# Tuning a minibinder against a bacterial phosphatase domain

The target is a bacterial dual specificity phosphatase catalytic domain-containing protein.

Target sequence: MNSIPPPVEVADRIWVGGTPDAFTIETLHTQGITHVLNVSTEPENPAVNLAVRVEWVPTIDDFLPKPISWFRRGVAFAARALNDPSQKIYIHCREGRHRGPLMTYVILRALRGFTPTEARRAISAKRPVADFPDVYLTSAETYLRHITHSSTADRTD

Starting binder: METREQQKLRLEIEEKFRSADFFLNARLRLLKKGVDPNSPEFKFISSRMRSYLRMGIEKAEEYSAQ

Predicted structure:
Amino acid sequence: MNSIPPPVEVADRIWVGGTPDAFTIETLHTQGITHVLNVSTEPENPAVNLAVRVEWVPTIDDFLPKPISWFRRGVAFAARALNDPSQKIYIHCREGRHRGPLMTYVILRALRGFTPTEARRAISAKRPVADFPDVYLTSAETYLRHITHSSTADRTD
Amino acid sequence: METREQQKLRLEIEEKFRSADFFLNARLRLLKKGVDPNSPEFKFISSRMRSYLRMGIEKAEEYSAQ
């Protein structure tokens, strides 16, 4: 069909998009992206791997609940990246429609204190192609409840 | 930079995720036809989908560790 919409900053130092092509890679460099969180099923472009820190946390776009472990890995990487104010993170799946936006949603909720509405609005205002299936959002909220309860004890899953 | 071993792993990863997608599409077709999600056929398809997804993730971790 058409080209994937270019990367966009949806909140301070948090970028969302699709699989990096040559233009996207140049944009990541010129915008000072230091960290890439790839949630697609494809390995990251080698040029990106050489230039920035990459974490690969793959899933398929199956419209089923995402496991707590998937959210945990993405949020942990984002937390490490964003703790340094000079660092910026690019979160992507293939098209930047579902999986990438979902991870970004939970990062905004967990690390920036956004309400569900604020997180969706922040993403959708800058990236209109982003879409949030209810089942995905519910699984993200399950993760968020889990980390709230885990803050009271070292419970195993 | 990708070694020959990494190239082989990448192809295996792609194969596992492609298989997961195949069973995902089969699962979606069963849902469209109104097949009972608790039926043995639906459970089998779903289990295969999840199994290939898990295998792809494990191989992706192995690939990344190199």

No affinity experiments stand behind what follows: structures and outcomes alike are predictions.

## Along the binder's first helix

Q: The binder's Leu24 rests against target Asp62. Does Leu24Asn help, hurt or do neither?

A: It helps greatly in the prediction, and this design becomes the parent sequence. Asn24 packs against target Ile60 and Asp62 and hydrogen-bonds to the backbone of Asp61, while binder Arg27 gains a hydrogen bond to the Asp62 backbone. An amide probably suits this loop's exposed polar groups, which leucine cannot satisfy.

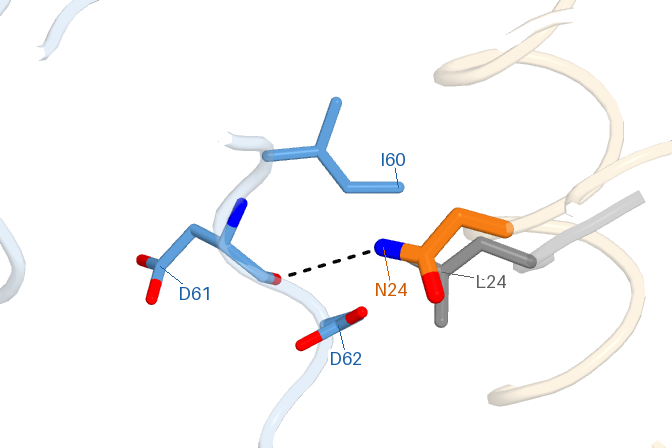
Leu24Asn beside target Ile60, Asp61 and Asp62, with the old side chain gray, the new one orange and target residues blue. Only one of the repeated predictions is pictured each time, with dashes for its possible hydrogen bonds; the text follows the consensus of the predictions, so the two can differ.

Q: Binder Arg10 lies against target Pro43. Is the Arg10Lys design predicted to bind more strongly?

A: No, it is predicted to bind far more weakly. The binder shifts, Lys10 only grazes target Pro65, and binder Ala60 and Tyr63 leave target Trp56. Since the charge is unchanged, arginine's reach and flat tip may be what matters.

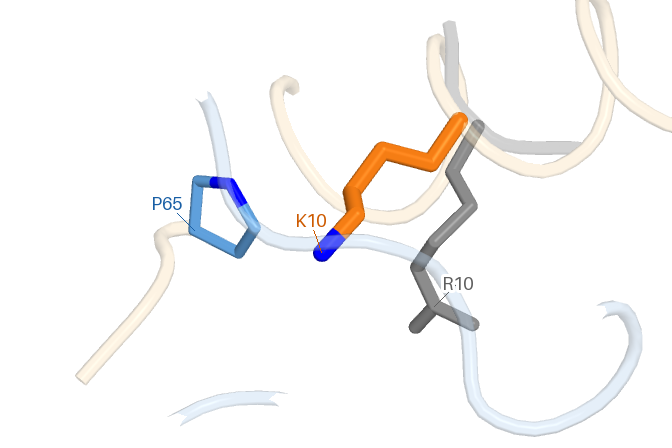
Arg10Lys near target Pro65, with the old binder laid onto the new pose.

Q: Binder Arg10 sits on target Pro43, and binder Ser64, in the second helix, brushes target Trp56. Would Arg10Val with Ser64Tyr improve our candidate?

A: No, it is a large predicted setback, with no reliable binding arrangement. Losing arginine is a plausible cause, given the lysine result, but the bulky tyrosine could also contribute.

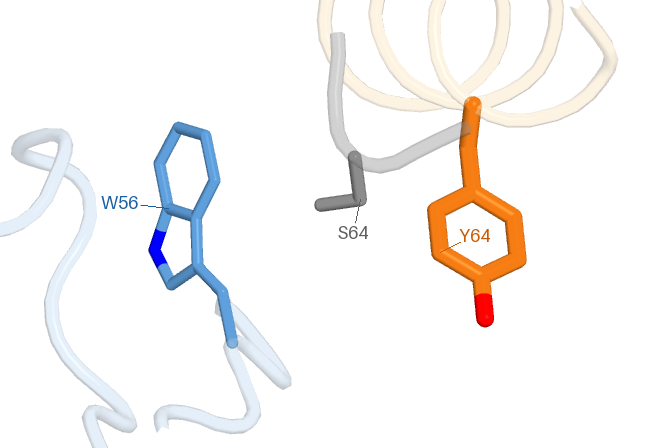
Ser64Tyr near target Trp56, with the variant laid onto the earlier design's pose.

## Around target Trp56, Arg73 and the Ile60–Leu64 loop

Q: Binder Tyr63 leans on target Trp56. How would you rate Tyr63Leu?

A: Neutral in the prediction, so the parent sequence stays. The binder sits differently, however, with Leu63 just reaching target Leu64. A tie in another orientation says little about whether leucine can do the tyrosine's job.

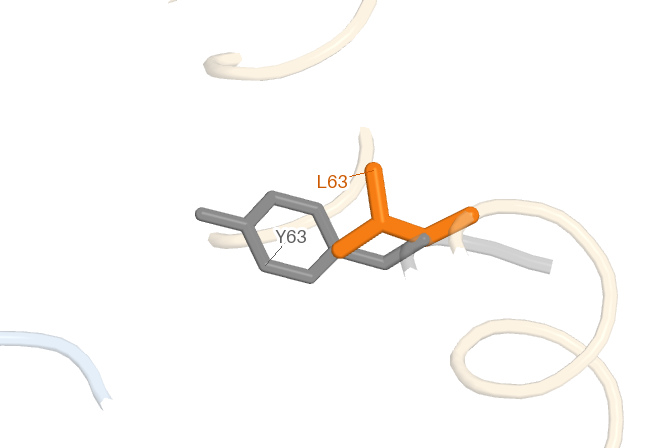
Tyr63Leu, with the old binder laid onto the new pose and no target residue close enough to draw.

Q: Binder Ala20 skims target Ile60, and binder Leu28 packs against target Phe63. Should Ala20Ser with Leu28Glu bind more strongly?

A: No, predicted binding is much weaker, and no trustworthy complex emerges. Both swaps put polar groups beside greasy target side chains. A charge against phenylalanine looks especially costly, though neither swap is tested alone.

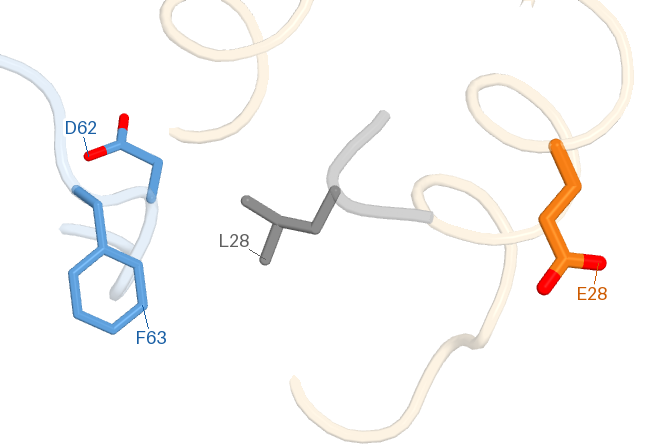
Leu28Glu near target Asp62 and Phe63, with the variant laid onto the earlier design's pose.

Q: Binder Glu61 forms a salt bridge with target Arg73 in the starting design, but hardly touches it in the parent sequence. Would Glu61Gln be an upgrade?

A: No, it is a major computed setback. Gln61 touches Arg73 just as lightly, so contacts do not explain the drop. The lost negative charge, which can attract arginine at a distance, may be responsible.

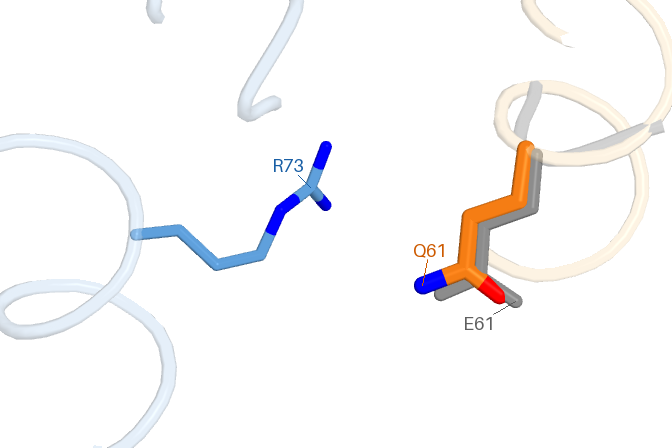
Glu61Gln beside target Arg73.

Q: Binder Arg27 hydrogen-bonds to the backbone of target Asp62 and packs against target Leu64. Is Arg27Lys helpful, harmful or neutral?

A: Very harmful, as modelled. Lys27 keeps the hydrogen bond but loses Leu64. Arginine's broad guanidinium group apparently lets it bond and pack at once.

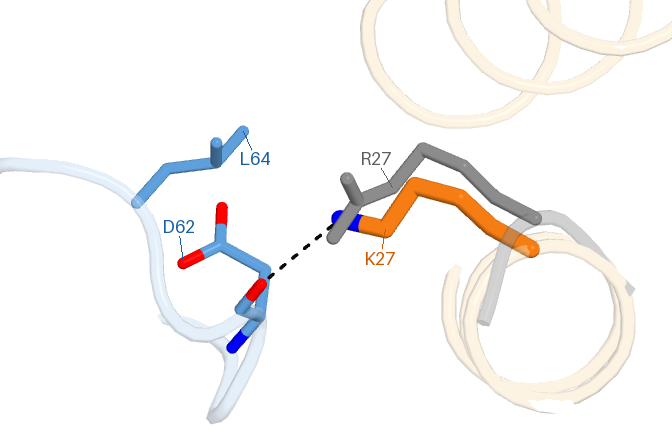
Arg27Lys beside target Asp62 and Leu64.

Q: Back at binder Glu61, in faint contact with target Arg73, is Glu61His expected to strengthen binding?

A: No, predicted binding is far weaker, even though His61 hydrogen-bonds to Arg73. Histidine and glutamine both remove the negative charge, which suggests that charge is worth more here than a hydrogen bond.

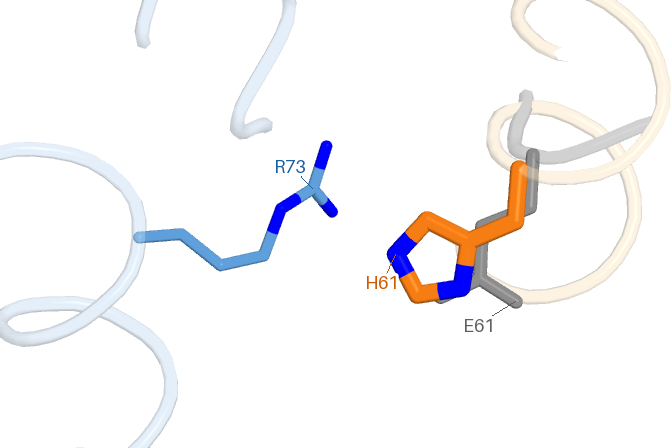
Glu61His beside target Arg73.

Q: Binder Phe17 covers target Thr41 and Pro58, while binder Asp21 grazes target Thr41 and Ile60. Would Phe17Gly with Asp21Asn give us a better candidate?

A: No, the prediction is much worse, and the binder cannot be placed with confidence. Glycine removes a large packing surface and tends to destabilize helices. That is a likely cause, but the lost aspartate charge may share the blame.

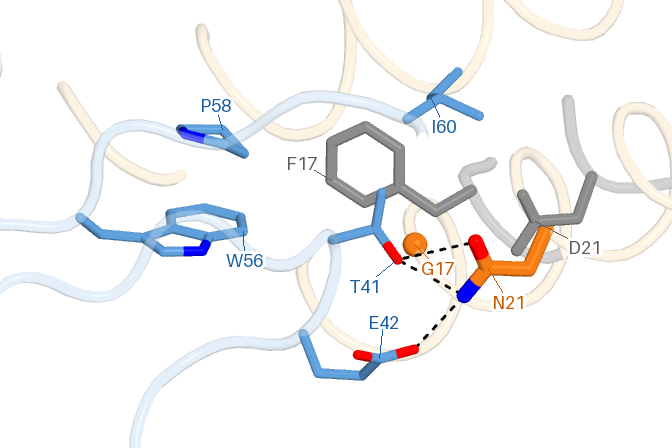
Phe17Gly and Asp21Asn near target Thr41, Glu42, Trp56, Pro58 and Ile60.

Q: Binder Ala20 lightly touches target Ile60, and binder Tyr63 rests on target Trp56. What is your verdict on Ala20Ile with Tyr63His?

A: The pair hurts badly in the prediction, leaving no dependable fit. Isoleucine might crowd the loop, or histidine might pack less well against tryptophan; this design cannot separate the two.

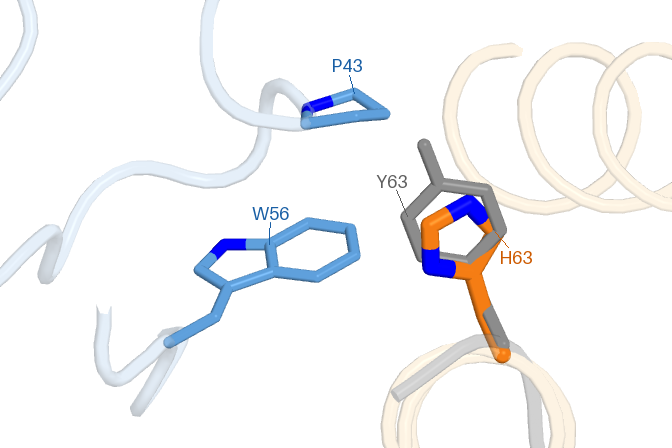
Tyr63His near target Pro43 and Trp56, with the variant laid onto the earlier design's pose.

Q: Binder Arg27 holds both the Asp62 backbone and Leu64 of the target. Is Arg27Ile predicted to bind more tightly?

A: No, far more weakly, with no convincing placement. Isoleucine is short and its side chain cannot hydrogen-bond. Together with lysine, it suggests that this site needs both of arginine's interactions.

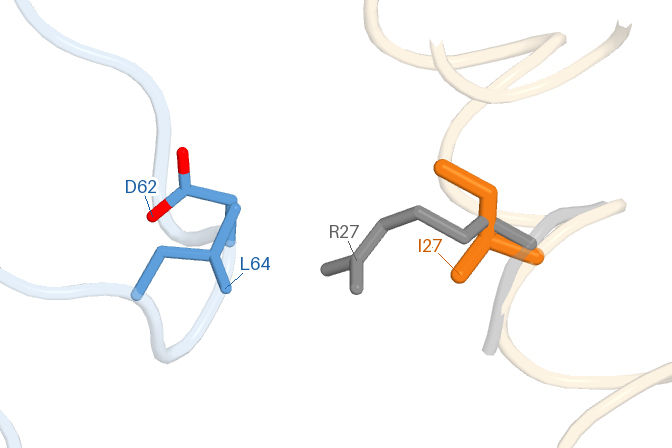
Arg27Ile near target Asp62 and Leu64, with the variant laid onto the earlier design's pose.

## Facing the target's Trp56–Pro58 stretch

Q: Binder Ala60, in the second helix, packs against target Trp56. Would Ala60Leu improve on the parent sequence?

A: No, it is a lateral change in the prediction and is not kept. Leu60 reaches target Pro58 as well as Trp56, and binder Asp21 gains a hydrogen bond to target Thr41. But binder Arg10 leaves target Pro43 and binder Tyr63 leaves Trp56, so gains and losses may cancel.

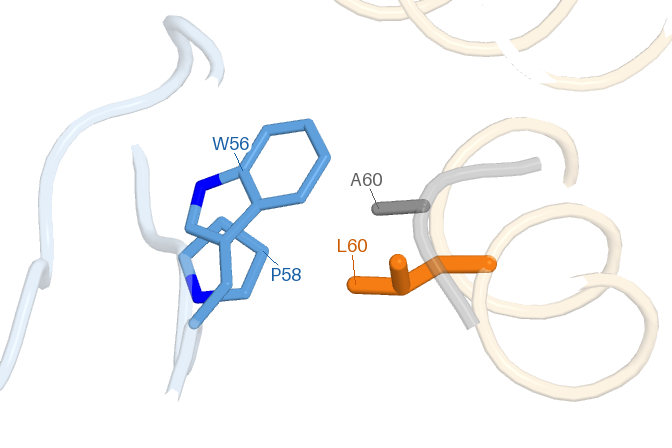
Ala60Leu beside target Trp56 and Pro58.

Q: Take the same binder alanine, lying against target Trp56. Does Ala60Trp help, hurt or change little?

A: It helps greatly in the prediction and joins the parent sequence. Trp60 packs against target Trp56, Pro58 and Arg73 and hydrogen-bonds to the Trp56 backbone. Binder Asp21 again bonds to target Thr41, though binder Met49 loses target Ile60. The indole's broad face and NH donor probably supply what leucine lacks.

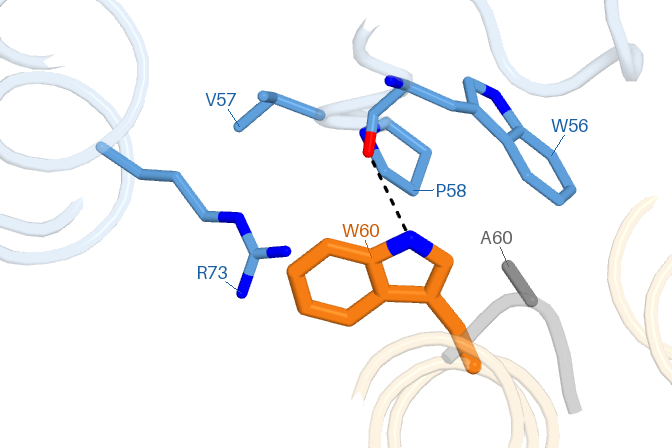
Ala60Trp among target Trp56, Val57, Pro58 and Arg73.

Q: Binder Phe17 now spans target Thr41, Trp56 and Pro58. Is Phe17Ile expected to bind more strongly?

A: No, predicted binding is much weaker. Ile17 keeps Thr41 and Pro58 but misses Trp56. Binder Met49 regains target Ile60, yet binder Tyr63 loses Trp56 and binder Asp21 loses its bond to Thr41. Being hydrophobic seems insufficient without the ring's reach.

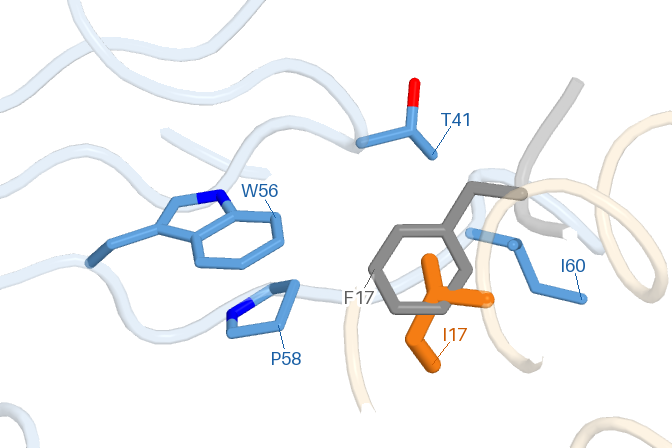
Phe17Ile beside target Thr41, Trp56, Pro58 and Ile60.

Q: With binder Phe17 on those same target residues, would Phe17Asp advance our candidate?

A: No, it is a severe predicted setback, and the complex becomes uncertain. Aspartate gives up the ring and would likely bury a charge on a largely nonpolar patch.

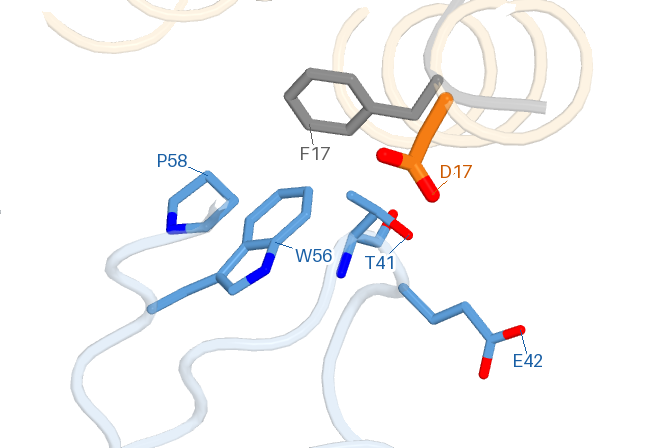
Phe17Asp near target Thr41, Glu42, Trp56 and Pro58, with the variant laid onto the earlier design's pose.

## Beside the target's Thr41–Pro43 loop

Q: Binder Ile13 packs against target Trp56, and binder Glu14 against target Pro43. How do Ile13Thr and Glu14Val rate together?

A: They help in the prediction, and both enter the parent sequence. Thr13 and Val14 keep the same partners, while binder Arg18 gains a salt bridge with target Glu42. Removing Glu14 may ease repulsion from Glu42 or free Arg18, but neither swap can be credited alone.

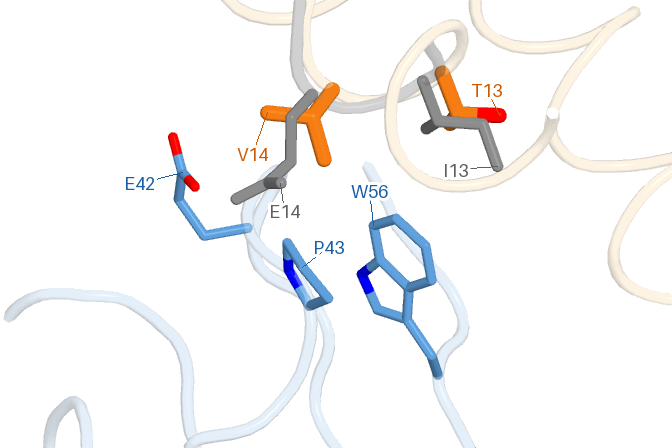
Glu14Val and Ile13Thr beside target Glu42, Pro43 and Trp56.

Q: Binder Asp21 hydrogen-bonds to target Thr41, and binder Gly56 has no steady target contact. Is Asp21Glu with Gly56Ala predicted to bind more strongly?

A: No, predicted binding is comparable, and the parent sequence stands. Glu21 keeps the bond and packs against target Thr41 and Ile60, while Ala56 finds no steady partner. Binder Phe17 and Met49 also pick up Ile60, but Phe17 loses target Trp56, perhaps offsetting the gains.

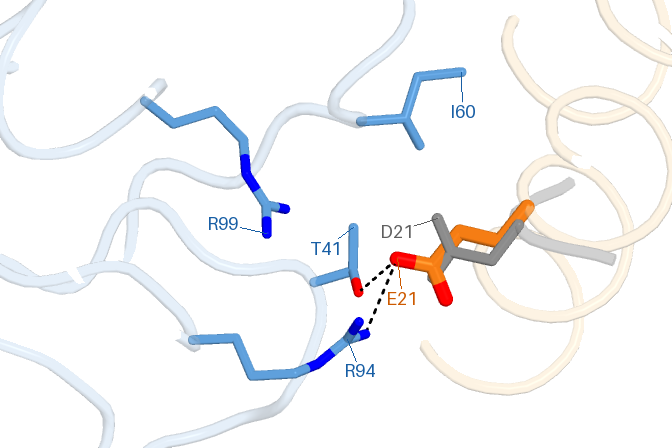
Asp21Glu near target Thr41, Ile60, Arg94 and Arg99.

Q: Binder Asp21 bonds to target Thr41, whereas binder Arg50 has no lasting target partner. Would Asp21Glu with Arg50Phe be a step up?

A: No, it is a sideways move in the prediction and is not adopted. Glu21 bonds to and packs against Thr41 and forms a salt bridge with target Arg94. Binder Phe50 meets target Leu64, and binder Met49 meets target Ile60. Why these additions bring no benefit is unclear.

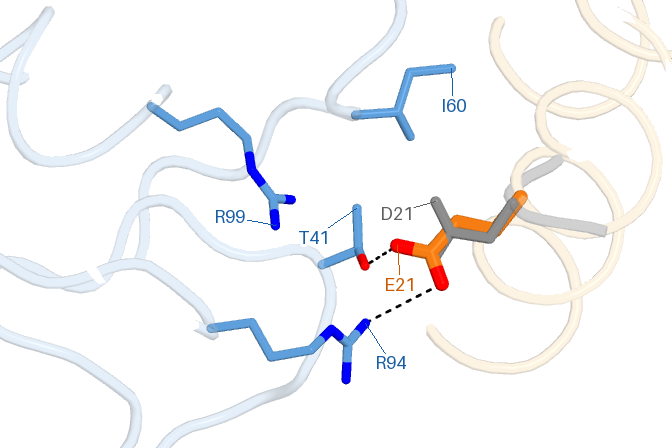
Asp21Glu, from the design with Arg50Phe, near target Thr41, Ile60, Arg94 and Arg99.

Q: What about Asp21Glu alone, replacing the binder aspartate bonded to target Thr41: helpful, harmful or neutral?

A: Neutral as computed, so aspartate stays. Glu21 retains the bond and adds packing on Thr41, and binder Met49 touches target Ile60. Either acid seems able to serve, and the earlier companion swaps evidently add little.

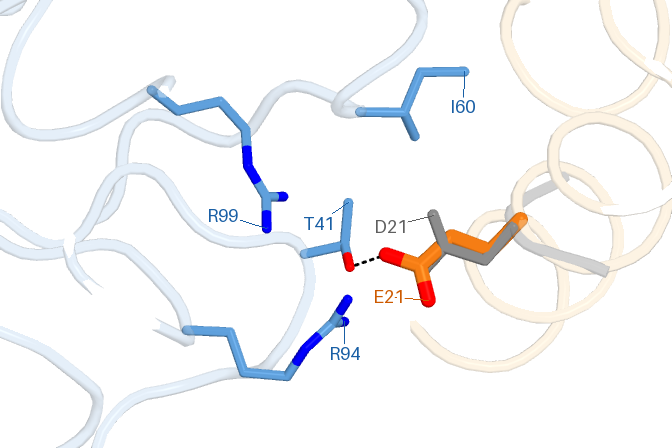
Asp21Glu on its own, near target Thr41, Ile60, Arg94 and Arg99.

## What the target wants from a binder

The best design carries Ile13Thr, Glu14Val, Leu24Asn and Ala60Trp. It is predicted to bind far better than the starting binder, with a confidently modelled interface.

Final binder: METREQQKLRLETVEKFRSADFFNNARLRLLKKGVDPNSPEFKFISSRMRSYLRMGIEKWEEYSAQ

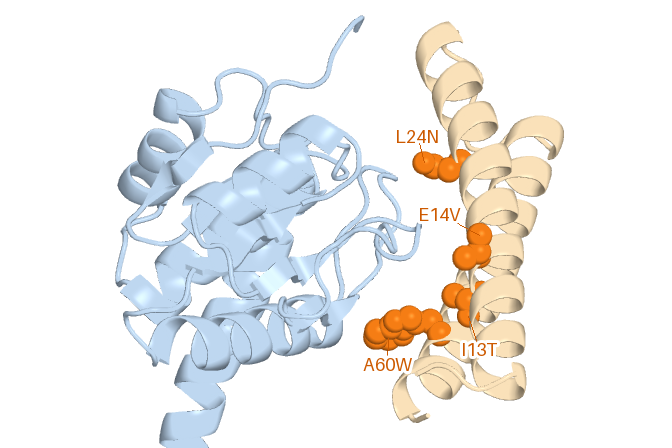
The whole final complex, with the target pale blue, the binder pale orange and side chains that differ from the start as orange spheres.

Around target Trp56 and Pro58, the predictions favor large aromatic side chains: binder Phe17 and Trp60, flanked by Thr13 and Tyr63. Along the target's Ile60–Leu64 loop, they favor backbone hydrogen bonds from binder Asn24 and Arg27. Binder Leu28 and Leu53 add packing on target Phe63 and Ile60, respectively.

At the target's Thr41–Pro43 loop, the favored design sets binder Arg10 and Val14 against Pro43, Arg18 against Glu42, and an acid at position 21 against Thr41. Glutamate at binder position 61 also appears preferable, although it makes no firm contact in the final complex.

The predictions argue against treating lysine as a substitute for binder Arg10 or Arg27, shrinking or charging Phe17, and neutralizing Glu61. They also warn against simply collecting contacts, since several designs gain them without any improvement in predicted binding.